# Reading an antibody interface with ecotin, side chain by side chain

The target, ecotin from Prochlorococcus: MQASIQNRIFFGLVVLWSTTVLEPLRAIPRMDLNDYPQPIAGHQRWVIQLPGLLAKSSDPGLSTNAVDWRVQLIVGRTIQLVCNQYHLAGQGLRMERFQGAEQRMLYSVAGAVKVMSTRMVCPPDEPKRESFLVLGSKPYLVPYNASFPIVVDVPDGLEVRWRLWKAEITQREAIKL

The starting antibody Fv, with its heavy and light variable domains: VH: QVQLQESGPGLVKPSETLSLTCTVSGFSSSLYFDHWVRQAPGKGLEWLGVISSKGLTNYNTPFTSRLTISVDTSKNQFSLKLSSVTAADTAVYYCARSDGDGNVHWGQGTLVTVSS VL: EIVLTQSPDFQSVTPKEKVTITCRASQSAYADLHWYQQKPDQSPKLLIKHVKVLASGIPSRFSGSGSGTDFTLTINSLEAEDAATYYCQQDWDLPETFGQGTKLEIK

Predicted complex (target, then binder):
Amino acid sequence: MQASIQNRIFFGLVVLWSTTVLEPLRAIPRMDLNDYPQPIAGHQRWVIQLPGLLAKSSDPGLSTNAVDWRVQLIVGRTIQLVCNQYHLAGQGLRMERFQGAEQRMLYSVAGAVKVMSTRMVCPPDEPKRESFLVLGSKPYLVPYNASFPIVVDVPDGLEVRWRLWKAEITQREAIKL
Amino acid sequence: QVQLQESGPGLVKPSETLSLTCTVSGFSSSLYFDHWVRQAPGKGLEWLGVISSKGLTNYNTPFTSRLTISVDTSKNQFSLKLSSVTAADTAVYYCARSDGDGNVHWGQGTLVTVSS
Amino acid sequence: EIVLTQSPDFQSVTPKEKVTITCRASQSAYADLHWYQQKPDQSPKLLIKHVKVLASGIPSRFSGSGSGTDFTLTINSLEAEDAATYYCQQDWDLPETFGQGTKLEIK
């Protein structure tokens, strides 16, 4: 046993022992972007690699089945604001179809995105703060599929973020009228 | 073909309100941005403000207290009201409409003179 | 507010020569930098959108380049009809702003 640990140090052929007992191996999806069309001029490509295994959860009320999960795609930019409400105006996210795209989807924000605001008088000494403005009024949700990267092309200067939505296990009956 | 046409009085007295209307024809997108830009004689272009097709606005800082831009989507028109004008507000006023793809269409401009 | 500073303010140029106009932003405008041409007594005309994309109907002798804070408009063989004032404009941040303009004249 002790000699096996030294083989790890010895010449890089060491079998690692300590972690395989406690947790399952994680599959990492390969990122293959060769079949994706190039982004249009003035756009930046962002990539999301989802975990290949179900994430651990301490909430027993949430489904652990990936078919009950969604990925929210979030496009926006950070601005310095004072007291007005600010919004991004522009075309929202859309799915782009391309050759060989049956399970590989490209998402994009086409066209210009402008910052718009309400018209309020701010206190003269109010400090500026950062806020992340999100494009669109509704969450943009896509299926959870860890076998393929999620590719999102947005105008340069915007950012792409994401988070998971997970369904509850329990269904409740509506009131019949 | 998209066309924009400014209309309104060419002469406004000091302290009164400058009021202009832009009428748009040949435009078919539901997302657009309506701009007012002015140019004093012999000077450069000055952006005044914008209103989106959804009614959200932004005004250039010097004009936030005097300027109102509004849109009437049913008439395909948008308007400018600039209150408390002085001789410094004498300029050619342009309307413009931009779409979500960065294309911009301009009116031909209208000279507004502020004089007693 | 993003201040755009053009250089030069004025240039007298011989036909068929290459003309370069620069625009410097006080902070990054990313790719939201556009170029306009204005002839005397006319409205502005969009030449280039998003740094380098020619607007519809614009001759290929016009080109744009740059990124971030430094941008360039190039006319690769000046025609007599190109005598005009040129403006850069940004719409990345509010308020939208124009450069002070560059007047081109023909020698």
């Amino acid at each position: 046993m002790q000699a096996s640990i030294q083989n790890r140090i010895f010449f890089g052929l060491v079998v690692l022992w300590s972690t395989t007992v406690l947790e399952p191996l994680r599959a990492i999806p390969r990122m293959d972007l060769n079949d994706y069309p190039q982004p249009i001029a003035g756009h930046q490509r962002w990539v999301i690699q989802l975990p290949g295994l179900l994430a651990k959860s301490s909430d027993p009320g949430l489904s652990t089945n990936a078919v009950d999960w969604r990925v929210q795609l979030i496009v926006g930019r950070t601005i310095q604001l004072v007291c007005n409400q600010y919004h991004l105006a522009g075309q929202g996210l859309r799915m782009e179809r391309f050759q060989g795209a049956e399970q590989r989807m490209l998402y994009s924000v086409a066209g210009a995105v402008k910052v718009m605001s309400t018209r309020m008088v701010c206190p003269p000494d109010e400090p500026k703060r950062e806020s992340f403005l999100v494009l669109g009024s509704k969450p943009y949700l896509v299926p959870y599929n860890a076998s393929f990267p999620i590719v999102v092309d947005v105008p340069d200067g915007l950012e792409v973020r994401w988070r998971l939505w997970k369904a509850e296990i329990t269904q409740r009956e509506a009131i019949k009228l | 073909q998209v066309q924009l046409q400014e209309s309104g009085p060419g002469l406004v007295k000091p302290s009164e309100t400058l009021s202009l209307t832009c009428t748009v024809s040949g435009f078919s997108s539901s997302l657009y941005f309506d701009h007012w830009v002015r140019q004093a004689p012999g000077k450069g272009l000055e952006w005044l403000g914008v209103i989106s097709s959804k009614g959200l606005t932004n005004y250039n800082t010097p004009f936030t207290s005097r300027l109102t831009i509004s849109v009437d989507t049913s008439k395909n028109q948008f308007s400018l009201k600039l209150s408390s004008v002085t001789a410094a507000d004498t300029a050619v006023y342009y309307c413009a409409r931009s779409d979500g793809d960065g294309n911009v269409h301009w009116g031909q401009g209208t000279l507004v003179t502020v004089s007693s | 507010e993003i201040v755009l500073t053009q250089s030069p303010d004025f240039q007298s140029v011989t036909p068929k020569e290459k003309v370069t106009i620069t625009c410097r932003a006080s902070q990054s405008a990313y790719a939201d930098l556009h170029w306009y041409q204005q002839k005397p007594d006319q409205s502005p005309k969009l030449l280039i959108k998003h740094v380098k994309v020619l607007a519809s109907g614009i001759p290929s002798r016009f080109s744009g380049s740059g990124s971030g804070t430094d941008f360039t408009l190039t006319i690769n063989s000046l025609e007599a009809e190109d005598a005009a004032t040129y403006y850069c404009q940004q719409d990345w941040d509010l308020p939208e702003t124009f450069g002070q303009g560059t007047k081109l004249e023909i020698k």

The site centred on an ecotin strand running through Lys114, Val115, Met116 and Ser117, with Arg77, His87 and Ala89 supplying more strand surface. Around them lay loops carrying Ala41 and Gly42, Gly90 and Gln91, Ala110 to Ala112, Arg119, and Asp156 to Leu158.

All the structures and outcomes here were computed, and none was measured in an experiment. Each mutant was made from the running best, the top design up to that point. Residues are numbered sequentially along each chain, without an antibody numbering scheme.

## The light chain's acids at Lys114

The first mutant, light E96L, replaced a CDR-L3 glutamate that formed a salt bridge with ecotin's Lys114. Predicted binding strength was far lower than for the starting design. The mutant could not be placed on the target with confidence, so its contacts were unknown. Leucine cannot pair with a positive charge, which made the missing salt bridge a likely cause.

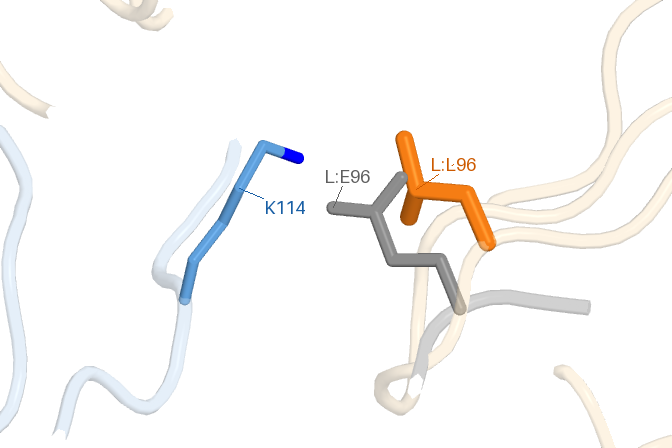
Light E96L beside ecotin's Lys114, with the old side chain in gray, the new one in orange and the target in blue. In every panel, a dashed line is a polar contact in that particular model; some don't hold up in repeat predictions, and the text doesn't count them.

Light D91W changed an aspartate that also formed a salt bridge with target Lys114. Modelled engagement of the target waned, and the starting design stayed in place. No reliable bound structure emerged, but tryptophan removes the charge and may also have been too bulky beside the lysine.

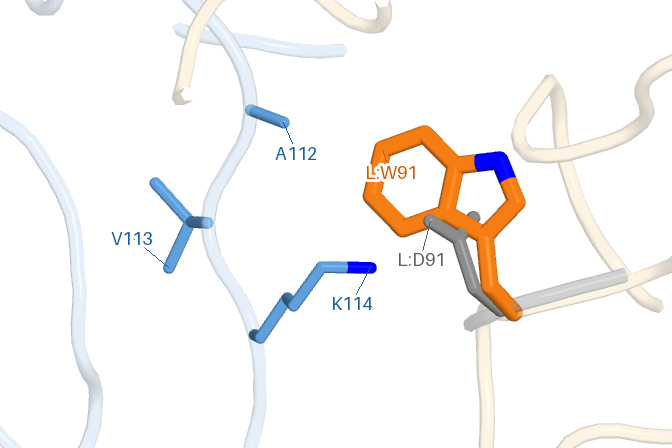
Light D91W laid onto the earlier design's pose, with ecotin's Ala112, Val113 and Lys114.

## The light chain's rim and the central strand

Light Y30H/V53T altered a CDR-L1 tyrosine resting on ecotin's Asp156 and Gly157, and a CDR-L2 valine that grazed its Ala41. With both swapped in, the antibody ended up a weaker predicted binder, and the pair was dropped. Its placement was uncertain, so contacts could not say which mutation was responsible.

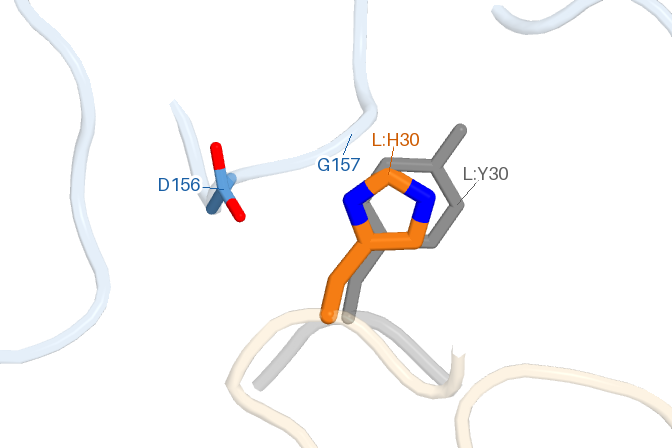
Light Y30H with ecotin's Asp156 and Gly157.

Light L94M changed a CDR-L3 leucine that lay against target Val115 and Met116. After this mutation, the binder showed a large gain in predicted affinity and became the running best. Light Met94 leaned on target Lys114 instead, while heavy Asn58 moved its hydrogen bond from ecotin's Ser117 to the backbone of Val115. Methionine is hydrophobic like leucine but unbranched and more flexible, which may have let both chains settle better along the strand.

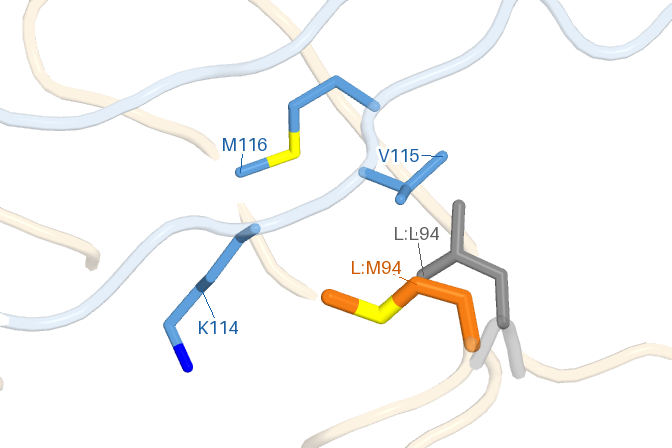
Light L94M with ecotin's Lys114, Val115 and Met116.

Light D32A/H50N/K52S involved residues with little hold on ecotin: Asp32 and His50 had no steady contact, and Lys52 only brushed target Ala41. With these applied, binding was predicted to strengthen, and all three were carried forward. The new side chains were no more engaged than the old, although heavy Asp101 gained a hydrogen bond to target Gln91. An indirect effect on loop shape or charge was plausible, but no single mutation could be credited.

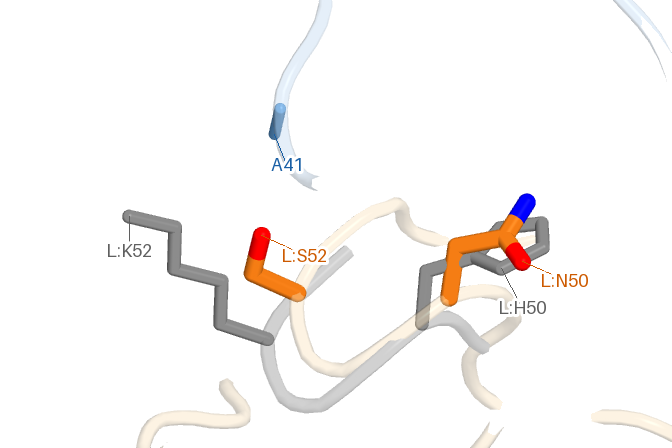
Light K52S and H50N with ecotin's Ala41.

Light Y30H was then made alone, again replacing the ring that lay on target Asp156 and Gly157. It yielded a binder computed to be about equivalent to the running best, and was not kept. Histidine preserved that packing and added a hydrogen bond to Asp156, while heavy Asp101 lost its bond to target Gln91, perhaps an even trade. This cast suspicion on V53T in the earlier pair, though the background had since changed.

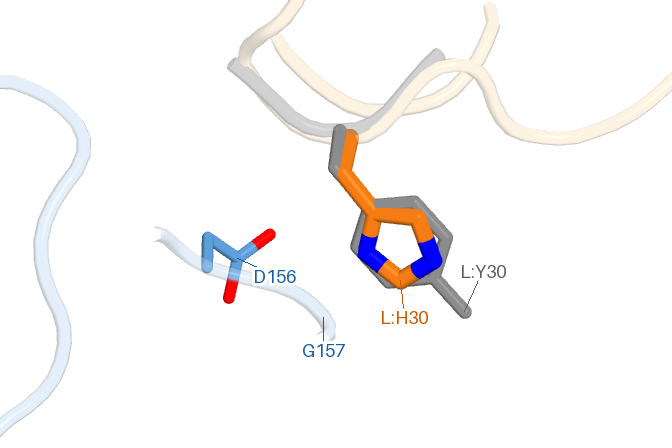
Light Y30H beside target residues Asp156 and Gly157.

## CDR-L3 and the target's positive charges

Light V53I/D93N/E96T changed the valine near target Ala41, an aspartate paired with target Arg77, and the glutamate paired with target Lys114. Binding strength in the model was far lower than for the running best. Light Ile53 still only grazed Ala41, Asn93 held Arg77 by a neutral hydrogen bond, and Thr96 made no lasting contact.

Elsewhere, heavy Asn58 and Tyr59 lost hydrogen bonds to ecotin's Val115 and Arg119, respectively, and light Met94 came away from Lys114. Removing the negative charges probably drove the loss, although the mutations' shares could not be separated.

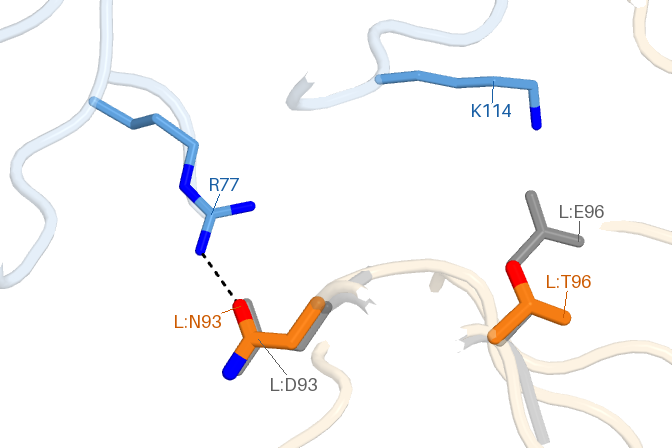
Light D93N and E96T with ecotin's Arg77 and Lys114.

Light E96Y changed only the glutamate bridging to target Lys114. Predicted engagement waned, leaving the running best unchanged. The tyrosine merely skimmed Lys114 and Val115, light Met94 again left the lysine, and heavy Tyr59 lost its bond to target Arg119. Leucine, threonine and tyrosine differ widely in shape but all lack a charge, suggesting that the carboxylate was what mattered here.

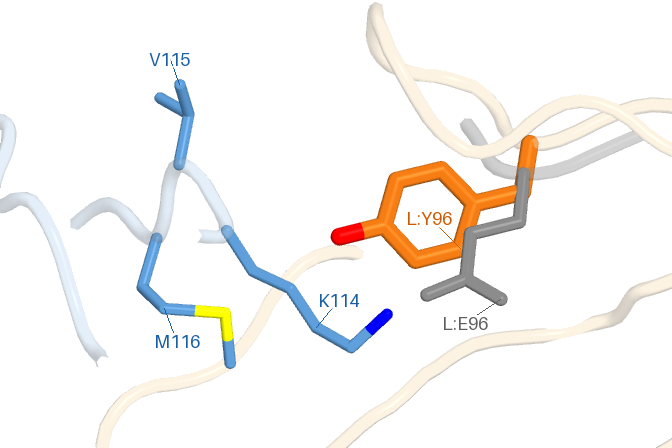
Light E96Y with ecotin's Lys114, Val115 and Met116.

Light D91E lengthened the other acid paired with target Lys114 by one methylene group. With glutamate swapped in, the antibody ended up a stronger predicted binder and took over as the running best. The salt bridge remained, and heavy Asn58 now pressed against target Met116, although heavy Tyr59 and Thr64 lost hydrogen bonds to target Arg119. The extra reach may have given the charge pair a more comfortable geometry.

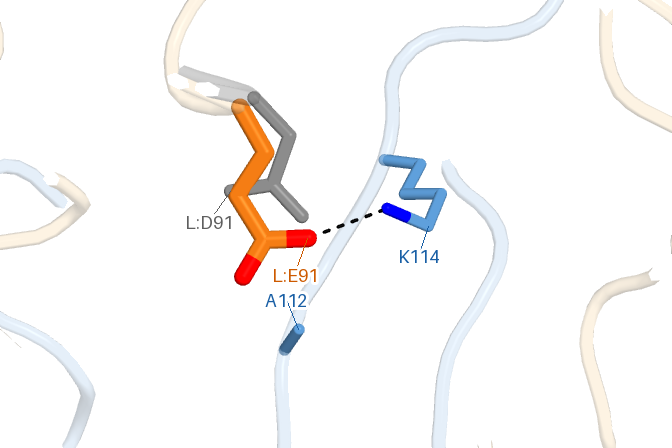
Light D91E with ecotin's Ala112 and Lys114.

## CDR-H2 and the Gly42 loop

Heavy N58L/light A31I altered both chains. The asparagine had bonded to the backbone of target Val115 and touched Met116, while the alanine sat against target Gly42. After these mutations, the binder showed a large loss in expected affinity and was set aside. It had no dependable docked structure. Leucine cannot make the asparagine's side-chain hydrogen bond, and isoleucine may have crowded the loop, so either could have contributed.

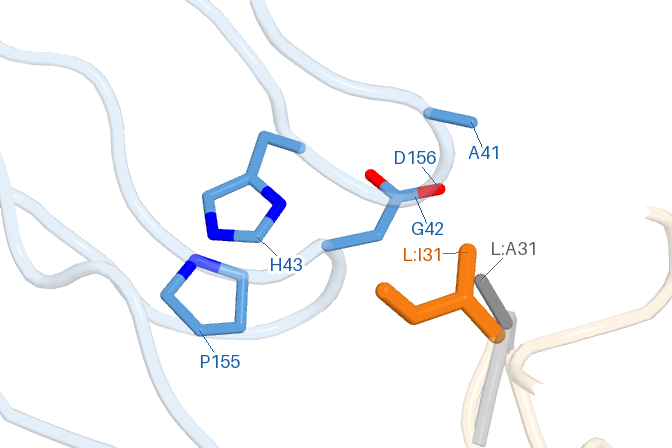
Light A31I laid onto the earlier design's pose, with ecotin's Ala41, Gly42, His43, Pro155 and Asp156.

Light A31K replaced the same alanine against target Gly42. With it applied, binding was predicted to weaken, so alanine stayed. Lysine still touched Gly42, and the contacts did not explain the drop. A preference for a small side chain would fit both mutants at this position.

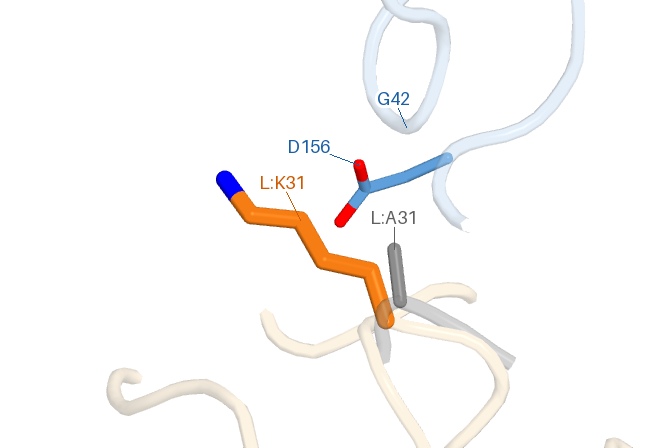
Light A31K with ecotin's Gly42 and Asp156.

## Around Lys114 and Val115

Heavy D101S/light M94Y changed a CDR-H3 aspartate hydrogen-bonded to target Gln91 and the methionine lying across target Lys114 and Val115. The pair yielded a far looser binder in the prediction and was discarded.

Serine kept the Gln91 bond, and tyrosine touched Lys114, Val115 and also Met116. However, heavy Thr57 lost its backbone pairing with target Ser117, heavy Asn58 left Met116, and heavy Thr68 lost a hydrogen bond to target Arg119. The rigid ring may have displaced the heavy chain, though the aspartate's lost charge could also have mattered.

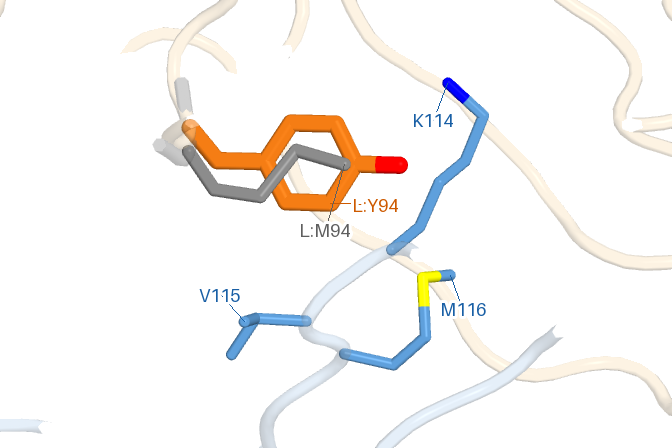
Light M94Y with ecotin's Lys114, Val115 and Met116.

Light E91I/M94N replaced a glutamate paired with target Lys114, along with the methionine covering Lys114 and Val115. Computed binding strength fell far below that of the running best. Isoleucine hardly reached the lysine, asparagine traded packing for a hydrogen bond to Val115's backbone, and heavy Thr57 again parted from target Ser117. The new bond apparently could not repay the combined loss of charge pairing and hydrophobic contact.

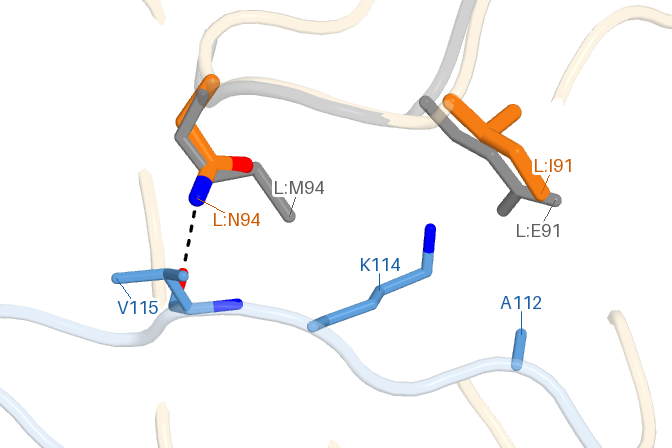
Light M94N and E91I with ecotin's Ala112, Lys114 and Val115.

## CDR-H3 and the surrounding loops

Heavy G100M/light N50H added a side chain to a glycine whose backbone bonded to that of target Ala112, and restored histidine where asparagine had brushed target Ala41. Modelled engagement intensified, and both mutations entered the running best.

Heavy Met100 nestled against ecotin's Gly90, Gln91 and Ala112, with backbone bonds to Gly111 as well as Ala112. Light His50 only skimmed target Ala41 and Gly111. In the heavy chain, Phe33 gained contact with target Ala112, Thr64 regained its bond to target Arg119, and Leu31 left target Gly90. Filling space beside the loops was a plausible explanation, but neither mutation was tested alone.

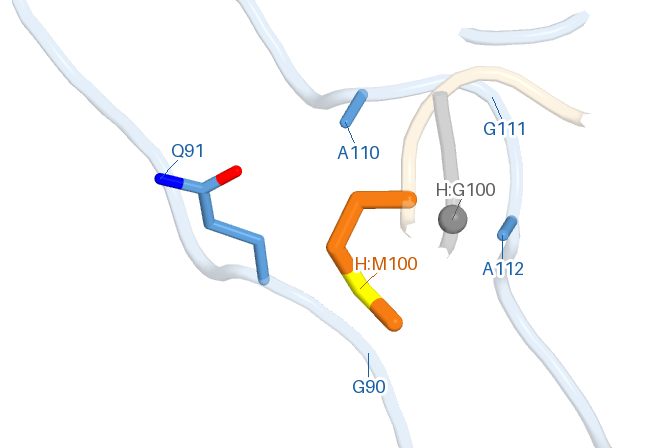
Heavy G100M with ecotin's Gly90, Gln91, Ala110, Gly111 and Ala112.

Heavy S98G/light Y30K changed a serine in glancing contact with target Lys114 and the tyrosine on target Asp156 and Gly157. With these swapped in, the antibody was predicted to bind much like the running best, which stayed. Glycine had no steady contact, lysine kept the tyrosine's packing partners without forming a salt bridge, and heavy Met100 lost packing against target Gly90 and Ala112. As with histidine earlier, light position 30 seemed tolerant, though opposing effects could have cancelled.

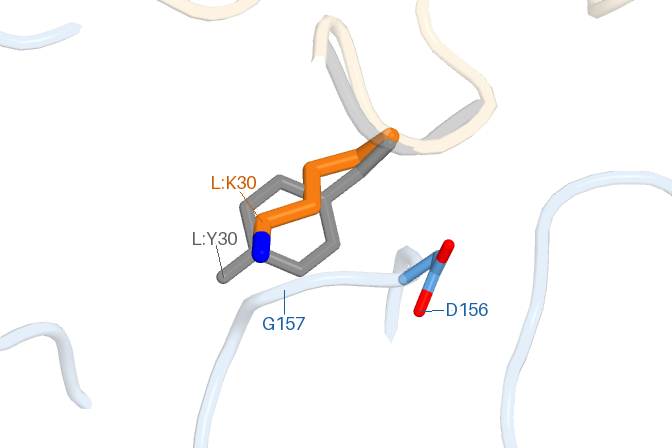
Light Y30K with ecotin's Asp156 and Gly157.

## The whole interface

The overall best design carried heavy G100M and light D32A/K52S/D91E/L94M, with light position 50 back at its original histidine. It was predicted to bind far better than the start, and its interface was modelled with confidence.

Its sequence: VH: QVQLQESGPGLVKPSETLSLTCTVSGFSSSLYFDHWVRQAPGKGLEWLGVISSKGLTNYNTPFTSRLTISVDTSKNQFSLKLSSVTAADTAVYYCARSDMDGNVHWGQGTLVTVSS VL: EIVLTQSPDFQSVTPKEKVTITCRASQSAYAALHWYQQKPDQSPKLLIKHVSVLASGIPSRFSGSGSGTDFTLTINSLEAEDAATYYCQQEWDMPETFGQGTKLEIK

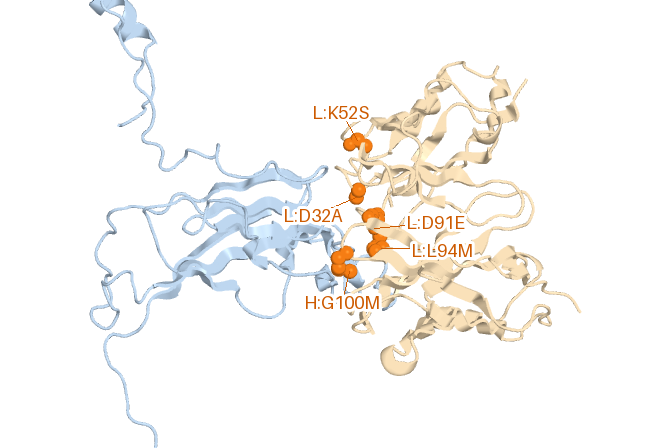
The final complex, with ecotin in pale blue, the antibody in pale orange and the side chains that differ from the start as orange spheres.

The predictions favored a binder that met ecotin's Lys114 with acids, ideally glutamate at both light 91 and light 96, and laid a flexible, hydrophobic methionine alongside at light 94. Nearby, light Trp92 and Asp93 held target Arg77, though their individual worth was not tested. The favored heavy chain followed the target's backbone, with Thr57 at Ser117, a polar Asn58 at Val115, and Met100 at Gly111 and Ala112. Heavy Phe33, Val50 and Leu56 gave target Met116 a hydrophobic cover.

At the rim, the predictions favored a small residue at light 31 and allowed variety at light 30. They went against every mutant that removed the charge at light 91 or 96, and against the combinations that put an aromatic or short polar residue at light 94, or leucine at heavy 58.